Scientist: A histidine sits on a loop of the MmcQ-like protein from Aeromicrobium, at the site a 91-residue minibinder is modelled to cover.

The target sequence is MTDVHAVCLALPGASLTFPFGEETAVFKVGGKVFAITAAESPTHVTLKAEPEEVTGLVDTYESVARGYHMNKKHWITVQVDGALPAGLVEELVEDSYDLVVDNLPARDRP

The starting binder is MSNKETLKIAIKLSELFVKEGFEDELSYAITYVAAKYDPELGKKQEKMNETGDIEEMIKYIKNLSPEGQEELLKILIELAPKESKEFLKKQ

Here is the predicted structure of the unmutated complex.
């Protein structure tokens, strides 16, 4: 089972914050959110994705839904339950991070 | 701080969040607070989270309970990016 917290924290400049209280882990880079999940025993992670990829992921995988509490065109919520192909959760976390970094001002990039 | 002052500051911060490219963080915050303090509003906001339309976001903020508006302001202060932080220093 993927350790979502460890995957997020391994990314350059990633920080863990709790703006909504201690039950919700918010991972940021350059001040912007790239992942949101439970602070303990996460079963889902909410991630940014390209709009054209969101529809395809949701249609292909039962474990992927449109983003919880987020813009439904740019975000997905991924179940981390082992039903997805090996490495896909890690890839989606890294993709979310990269999308956020690519849209940061250069001074705010790691 | 009065309810009117809280709402005014929350609206201004929301406008600055959108200007600075933090509309996703804003949308999450509004939806989170609505779901927590005003569940029926939260359900509607969750379904309509399709755009970063600031006028619709302000409409939802105005419909929050006073407790929800106060919590939203606290969250926005915590999330505030650079220009929004400068605005807060002047308040």
């Amino acid at each position: 089972m993927t350790d979502v917290h460890a995957v997020c924290l391994a990314l350059p400049g990633a920080s863990l914050t709790f703006p909504f209280g201690e039950e919700t882990a918010v991972f940021k880079v350059g001040g912007k959110v790239f992942a949101i999940t439970a602070a303990e025993s996460p079963t889902h992670v909410t991630l940014k994705a390209e709009p054209e990829e969101v529809t395809g992921l949701v249609d292909t995988y039962e474990s992927v839904a449109r983003g919880y509490h987020m813009n439904k065109k740019h975000w997905i919520t991924v179940q981390v339950d082992g039903a997805l192909p090996a490495g896909l959760v890690e890839e989606l976390v890294e993709d979310s991070y990269d999308l956020v970094v690519d849209n940061l001002p250069a001074r705010d990039r790691p | 701080m009065s309810n009117k002052e809280t709402l005014k500051i929350a609206i201004k911060l929301s406008e600055l969040f959108v200007k600075e490219g933090f509309e996703d963080e804003l949308s999450y915050a509004i939806t989170y607070v609505a779901a927590k303090y005003d569940p029926e509003l939260g359900k509607k906001q969750e379904k309509m989270n399709e755009t970063g339309d600031i006028e619709e976001m302000i409409k939802y903020i105005k419909n929050l309970s006073p407790e929800g508006q106060e919590e939203l302001l606290k969250i926005l202060i915590e999330l505030a990016p650079k220009e929004s932080k400068e605005f807060l220093k002047k308040q």

How do they meet?

Colleague: That histidine is His69. Binder Tyr28, on helix 2, lies among target Phe20, Ile36, His69 and Met70. Nearby, binder Asp24 pairs with target Lys48, while binder Glu46 reaches the histidine's loop from helix 3. The structures are computed, so every effect on binding is a prediction rather than a measurement. Mutations are always in the binder, and each design is compared with the best so far, the template.

Scientist: Does the design with Tyr28Leu, Ala29Leu and Glu50Asp bind more tightly or more loosely than the template?

Colleague: More loosely, by prediction. Leu29 leans on target Phe20, but Leu28 misses target His69, and binder Glu46 loses its salt bridge to target Lys72. Position 50 has little contact either way. Leucine may be too small to replace the ring.

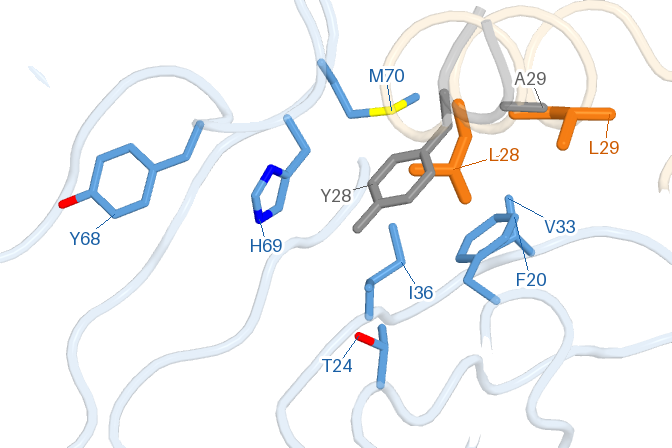
Tyr28Leu and Ala29Leu, old side chains gray and new orange, with target residues including Phe20 and His69 in blue. These views use one predicted model apiece and draw its polar contacts as dashes; the text goes by what most predictions agree on, which may be fewer bonds.

Scientist: Is Asp24Val with Tyr28Asn and Asn49Gln an improvement?

Colleague: No, a large predicted regression. No reliable bound arrangement emerges, so the new contacts are unknown. Removing both the charge facing target Lys48 and the central aromatic ring is a plausible cause.

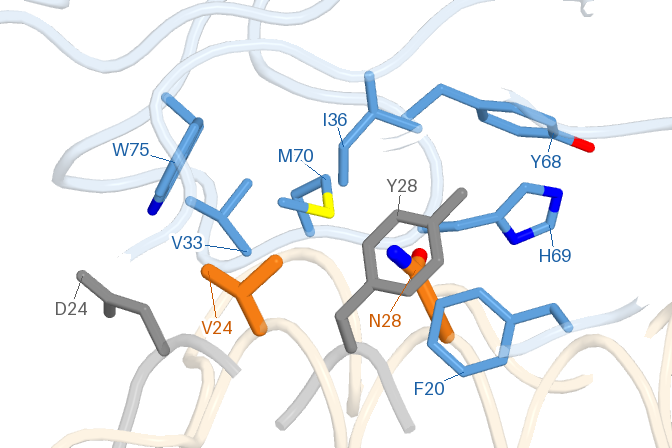
Tyr28Asn and Asp24Val, with target Phe20, His69 and Trp75.

Scientist: Is binding worse or better with Tyr28Gln and Thr31Leu?

Colleague: Worse, as modelled. Gln28 keeps target Phe20 and Met70 but lets go of Ile36 and His69. Leu31 still touches that histidine, while binder Glu46 loses its hydrogen bonds to it. A flexible amide probably covers this largely nonpolar patch poorly.

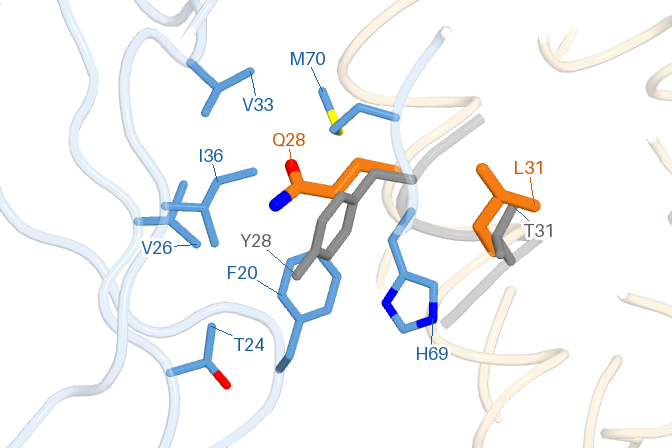
Tyr28Gln and Thr31Leu, with target Phe20, Ile36 and His69.

Scientist: Should I expect Tyr28Phe and Glu46Ile to boost binding?

Colleague: No, expect about the same. Phe28 meets the same target residues as tyrosine, suggesting that the ring matters more than its hydroxyl. Ile46 gives up glutamate's bonds to target His69 and Lys72, yet the pair carries no evident cost.

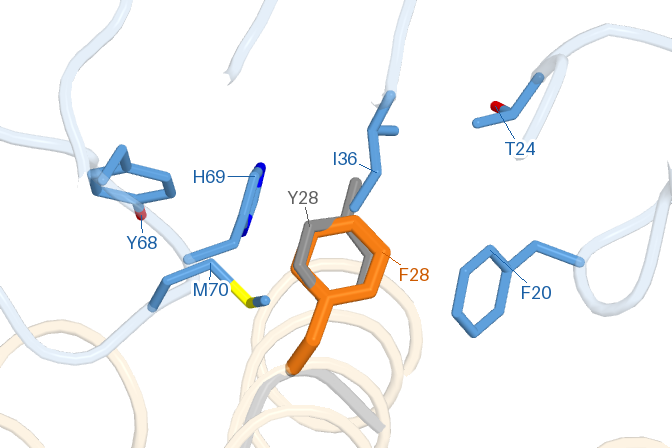
Tyr28Phe among target Phe20, Ile36, His69 and Met70.

Scientist: Is Asp24Val with Tyr28Gly going to bind worse?

Colleague: Yes, far worse in the prediction, which cannot place the binder with confidence. Valine cannot form a salt bridge with target Lys48, and glycine both removes the ring and tends to destabilize helices.

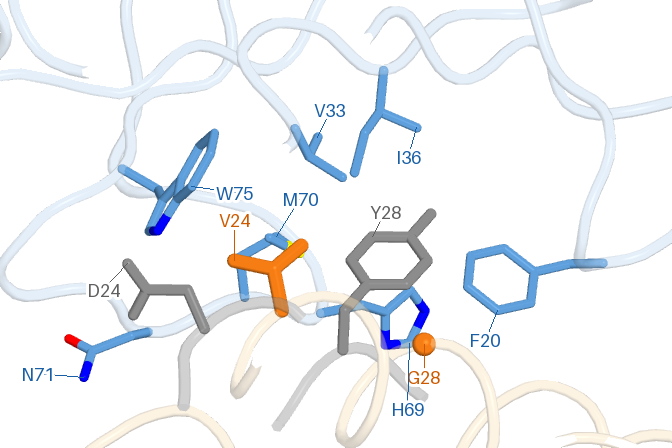
Asp24Val and Tyr28Gly, with target Phe20, Met70 and Trp75.

Scientist: Would Phe22Gly and Tyr28Glu tighten or loosen binding?

Colleague: They are predicted to loosen it greatly. Phe22 rests on target Gly31 and Lys32, whereas glycine only grazes the lysine. Glu28 hydrogen-bonds to target His69 but loses Ile36 and brings charge against nonpolar side chains, which is probably costly. The salt bridge from binder Asp24 also disappears.

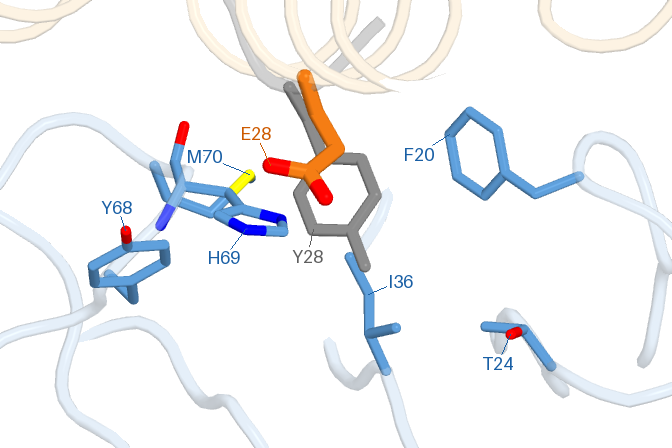
Tyr28Glu, with target Phe20, Ile36 and His69.

Scientist: Do Asp24His and Glu25Arg improve binding?

Colleague: No, they give a severe computed regression, with no trustworthy pose. The original acids bond to target Lys48, Trp75 and the Val33 backbone. Losing both and adding a positive charge probably suits this lysine-rich surface badly.

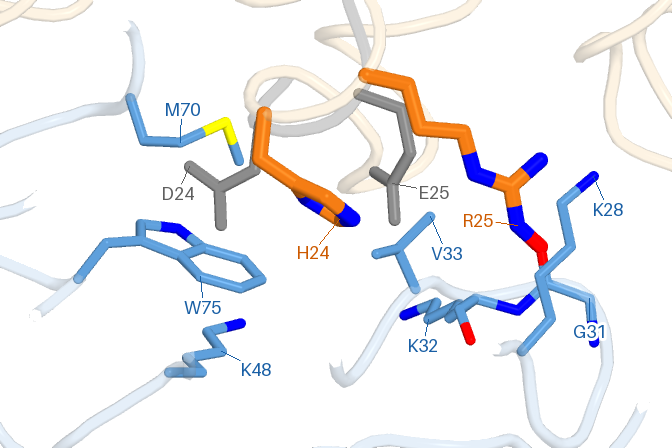
Asp24His and Glu25Arg, with target Lys32, Val33, Lys48 and Trp75.

Scientist: Is binding worse or better with Asp24Glu and Glu25Ile?

Colleague: Predicted to be worse. Glu24 keeps the salt bridge to target Lys48 but loses the hydrogen bond to Trp75. Ile25 trades a bond to the target's Val33 backbone for contact with Phe20. Extra nonpolar contact apparently does not replace well-placed polar bonds.

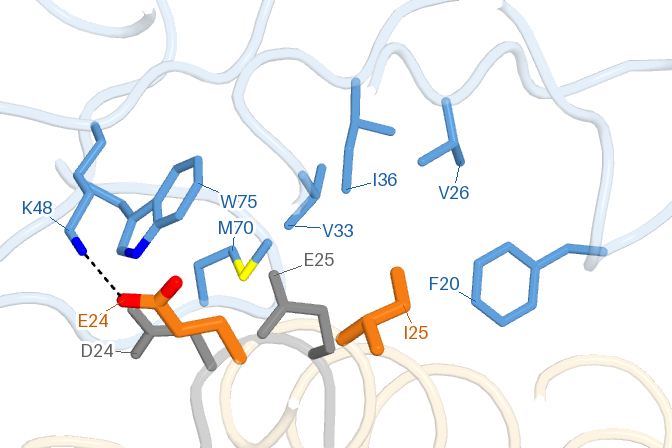
Asp24Glu and Glu25Ile, with target Phe20, Val33, Lys48 and Trp75.

Scientist: Should I expect a boost from Glu46Ile, Glu50Ser and Ile75Val?

Colleague: No, expect a decline. Ile46 touches target Lys72 without glutamate's polar bonds, Ser50 remains marginal, and Val75 still meets target Phe20. Since Glu46Ile is tolerated alongside Tyr28Phe, the other mutations may contribute, but the contacts do not settle it.

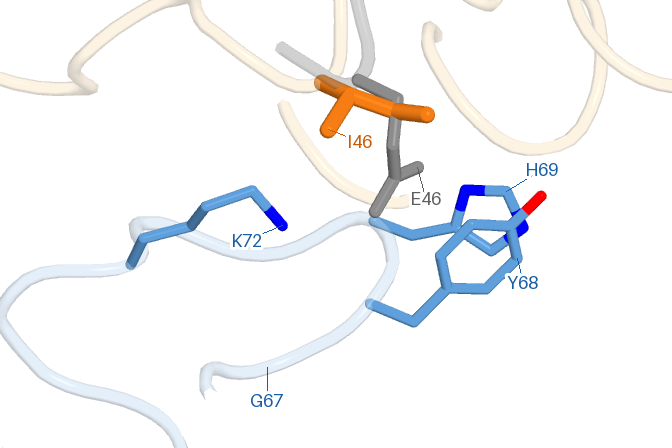
Glu46Ile, with target Tyr68, His69 and Lys72.

Scientist: Will Phe22Gln with Gly52His bind worse?

Colleague: Yes, worse by prediction. Gln22 gains a hydrogen bond to the backbone of target Gly31, and His52 gains one to target Asn71. However, binder Asp24 loses its salt bridge and Glu46 slips off target Tyr68, which may outweigh those gains.

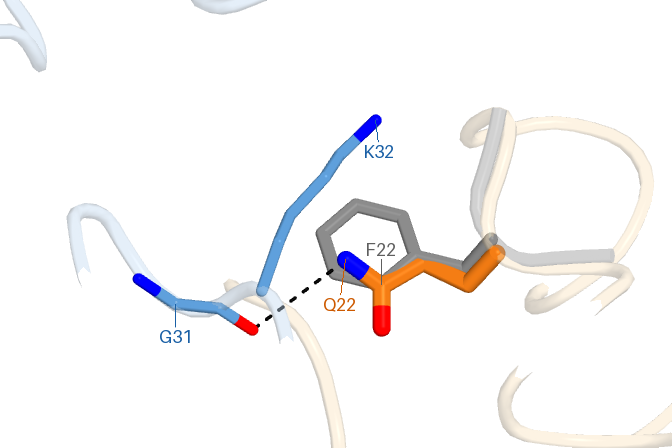
Phe22Gln beside target Gly31 and Lys32.

Scientist: Is binding tighter or looser with Phe22Leu, Glu46Lys and Leu79Glu?

Colleague: Looser, as computed. Glu79 adds a salt bridge to target Lys28, but Leu22 loses target Gly31, and Lys46 holds no lasting contact. Target Lys72, glutamate's former partner, may repel it.

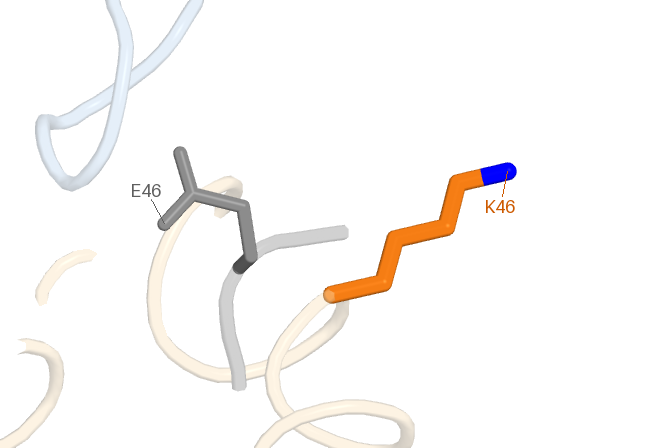
Glu46Lys, with the old binder laid onto the new pose and no target residue near enough to draw.

Scientist: Do Thr31Asn, Gly52Ser and Glu70Lys represent an improvement?

Colleague: Yes, a predicted improvement, and this design becomes the template. Asn31 keeps threonine's contact with target His69 and adds a hydrogen bond to its backbone, which binder Ser27 now bonds to as well. Ser52 bonds to target Asn71, where glycine offers nothing steady. Lys70 has no stable target partner. A better polar fit to the loop may explain the gain, though no mutation is isolated.

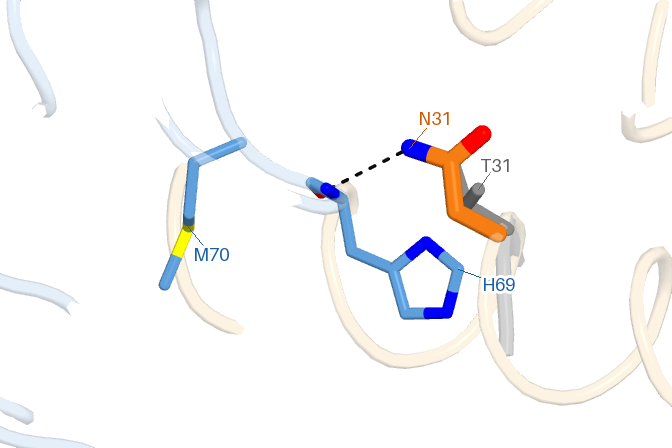
Thr31Asn beside target His69 and Met70.

Scientist: Is binding worse or better with Asp24Leu, Asn31Ser and Glu46Trp?

Colleague: Much worse, as modelled. Leu24 touches target Lys48 and Trp75 without bonding to them, Ser31 loses the bond to the target's His69 backbone, and Trp46 merely brushes target Lys72. Binder Ser27, Asn49 and Ser52 lose their hydrogen bonds too, suggesting that the polar network unravels together.

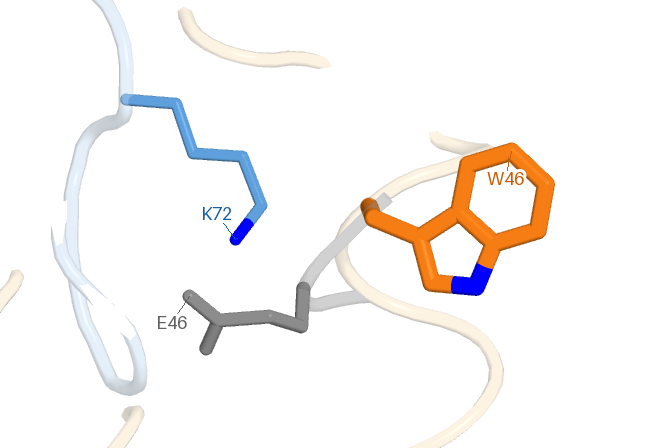
Glu46Trp near target Lys72, with the old binder laid onto the new pose.

Scientist: Should I expect Asn49His and Glu78Lys to boost binding?

Colleague: Yes, a boost is predicted, and both join the template. Their own contacts do not explain it: position 49 keeps its backbone bond with target Lys72, and position 78 stays against target Pro19. Elsewhere, binder Leu79 gains a backbone bond to target Lys28, and binder Lys82 no longer sits near target Arg107, perhaps easing repulsion. Binder Gly21 loses its bond to target Lys32.

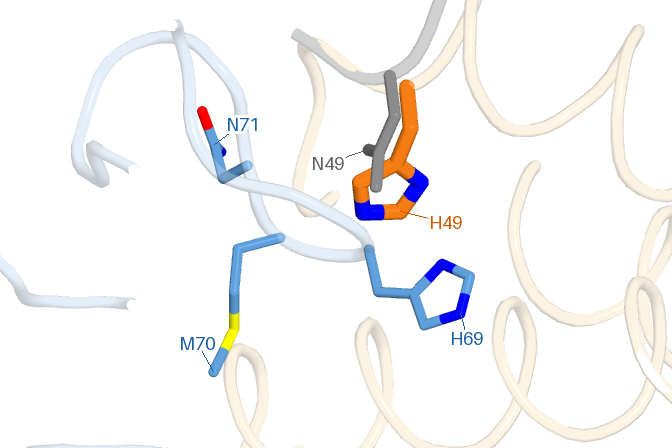
Asn49His, with target His69, Met70 and Asn71.

Scientist: Is the design with Glu15Asp, Ser52Gly and Lys78Glu going to bind worse?

Colleague: Yes, it is expected to. Position 15 stays out of the interface and Glu78 still touches target Pro19, but Gly52 drops the bond to target Asn71, and binder Leu79 loses its bond to target Lys28. Either loss could matter.

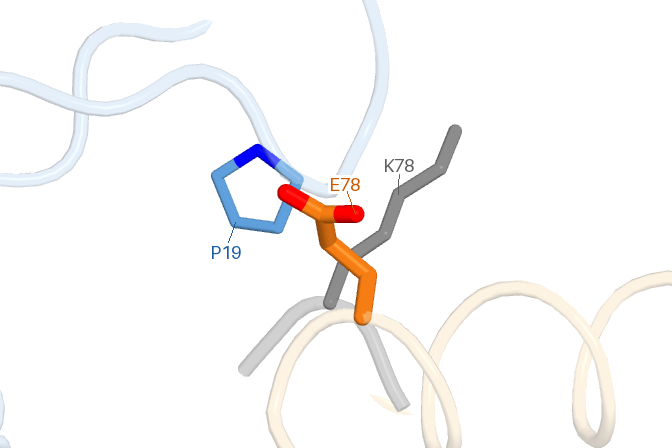
Lys78Glu beside target Pro19.

Scientist: Do Asn31Thr, Lys70Glu and Lys78Glu make binding tighter or looser?

Colleague: Far looser, by prediction. Binder positions 27, 28 and 31 all lose hydrogen bonds to the backbone of target His69. Contacts at 70 and 78 are unchanged, but swapping two lysines for glutamates shifts the overall charge considerably, which may also count.

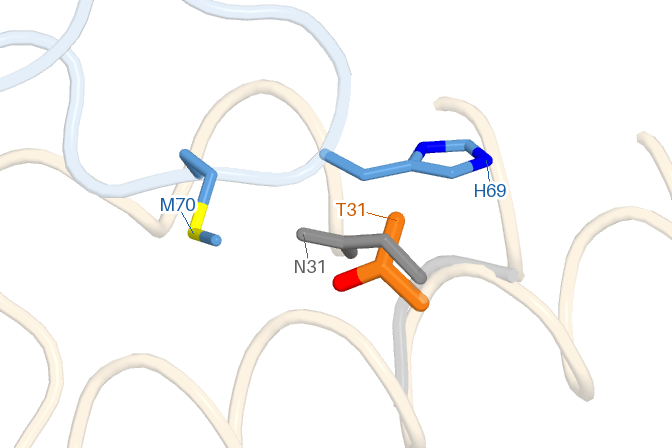
Asn31Thr beside target His69 and Met70.

Scientist: Is Tyr28Phe with His49Asp and Lys78Ser an improvement?

Colleague: No, a large predicted regression. Phe28 keeps the ring contacts but loses the backbone bond with target His69, Asp49 disengages from target Lys72, and Ser78 stays on target Pro19. Phenylalanine is tolerated in an earlier design, so suspicion falls on its companions or the combination.

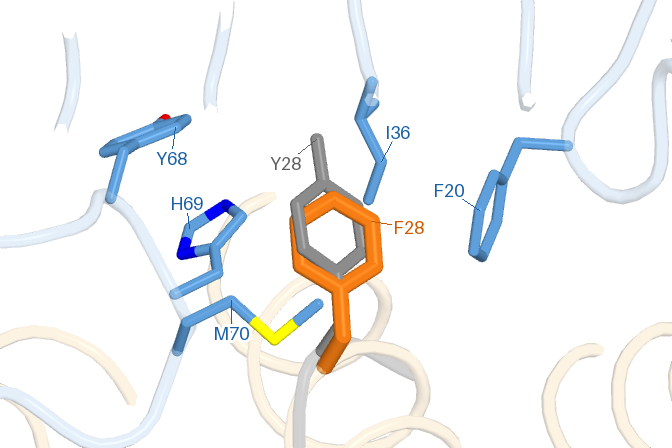
Tyr28Phe, with target Phe20, Ile36, His69 and Met70.

Scientist: Is binding worse or better with Asn31Thr and His49Asn?

Colleague: Neither; predicted binding is about equal, and the template stays. Binder positions 27 and 31 lose their bonds to target His69, and Ser52 its bond to target Asn71. Asn49, however, bonds to the backbones of target His69 and Met70, possibly compensating.

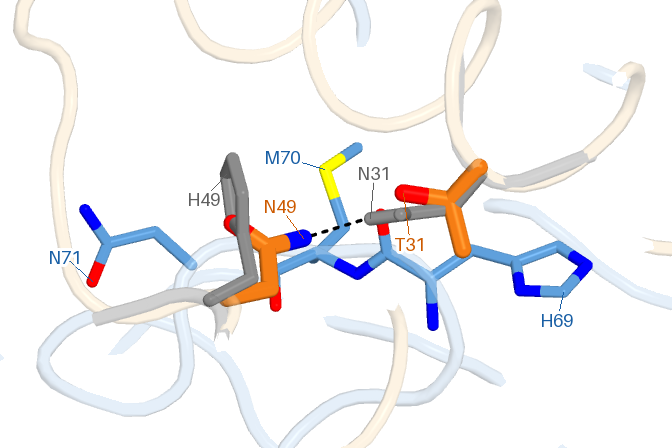
His49Asn and Asn31Thr, with target His69, Met70 and Asn71.

Scientist: Which design comes out best overall?

Colleague: The one carrying Thr31Asn, Asn49His, Gly52Ser, Glu70Lys and Glu78Lys. It is predicted to bind far better than the start, with a confidently modelled interface.

Its sequence is MSNKETLKIAIKLSELFVKEGFEDELSYAINYVAAKYDPELGKKQEKMHETSDIEEMIKYIKNLSPEGQKELLKILIKLAPKESKEFLKKQ

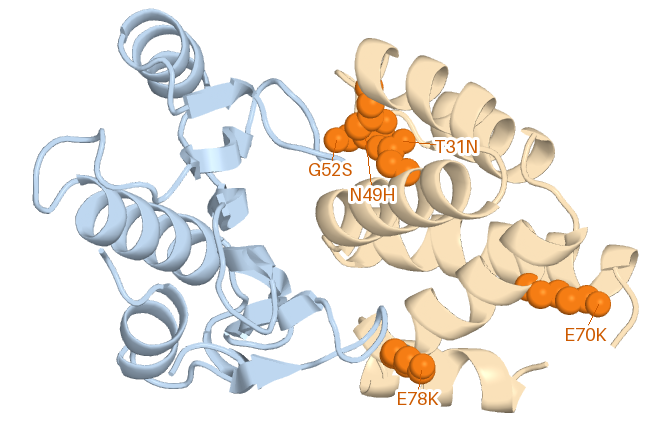
The final complex, with the target pale blue, the binder pale orange and side chains that differ from the start as orange spheres.

Scientist: So what does this target want from a binder?

Colleague: The predictions favor an aromatic ring at binder position 28, spanning target Phe20, Ile36, His69 and Met70. Beside it they favor two acids: Asp24 for target Lys48 and Trp75, and Glu25 for the backbone of target Val33. Binder Phe22 covers target Lys32, while binder Tyr32, Ile75 and Leu79 gather around target Phe20.

They also favor hydrogen bonds along the target loop from His69 to Lys72, supplied by binder Ser27, Asn31, Glu46, Ser52 and the backbone of His49, although some of these appear replaceable. Lysines at binder positions 70 and 78 accompany the gains without a clear contact explanation.

The predictions argue against small, aliphatic or nonaromatic polar residues at 28, against removing the acids at 24 and 25, and against gaining a peripheral contact at the expense of central bonds. Every design changes several residues at once, so each of these preferences remains an inference.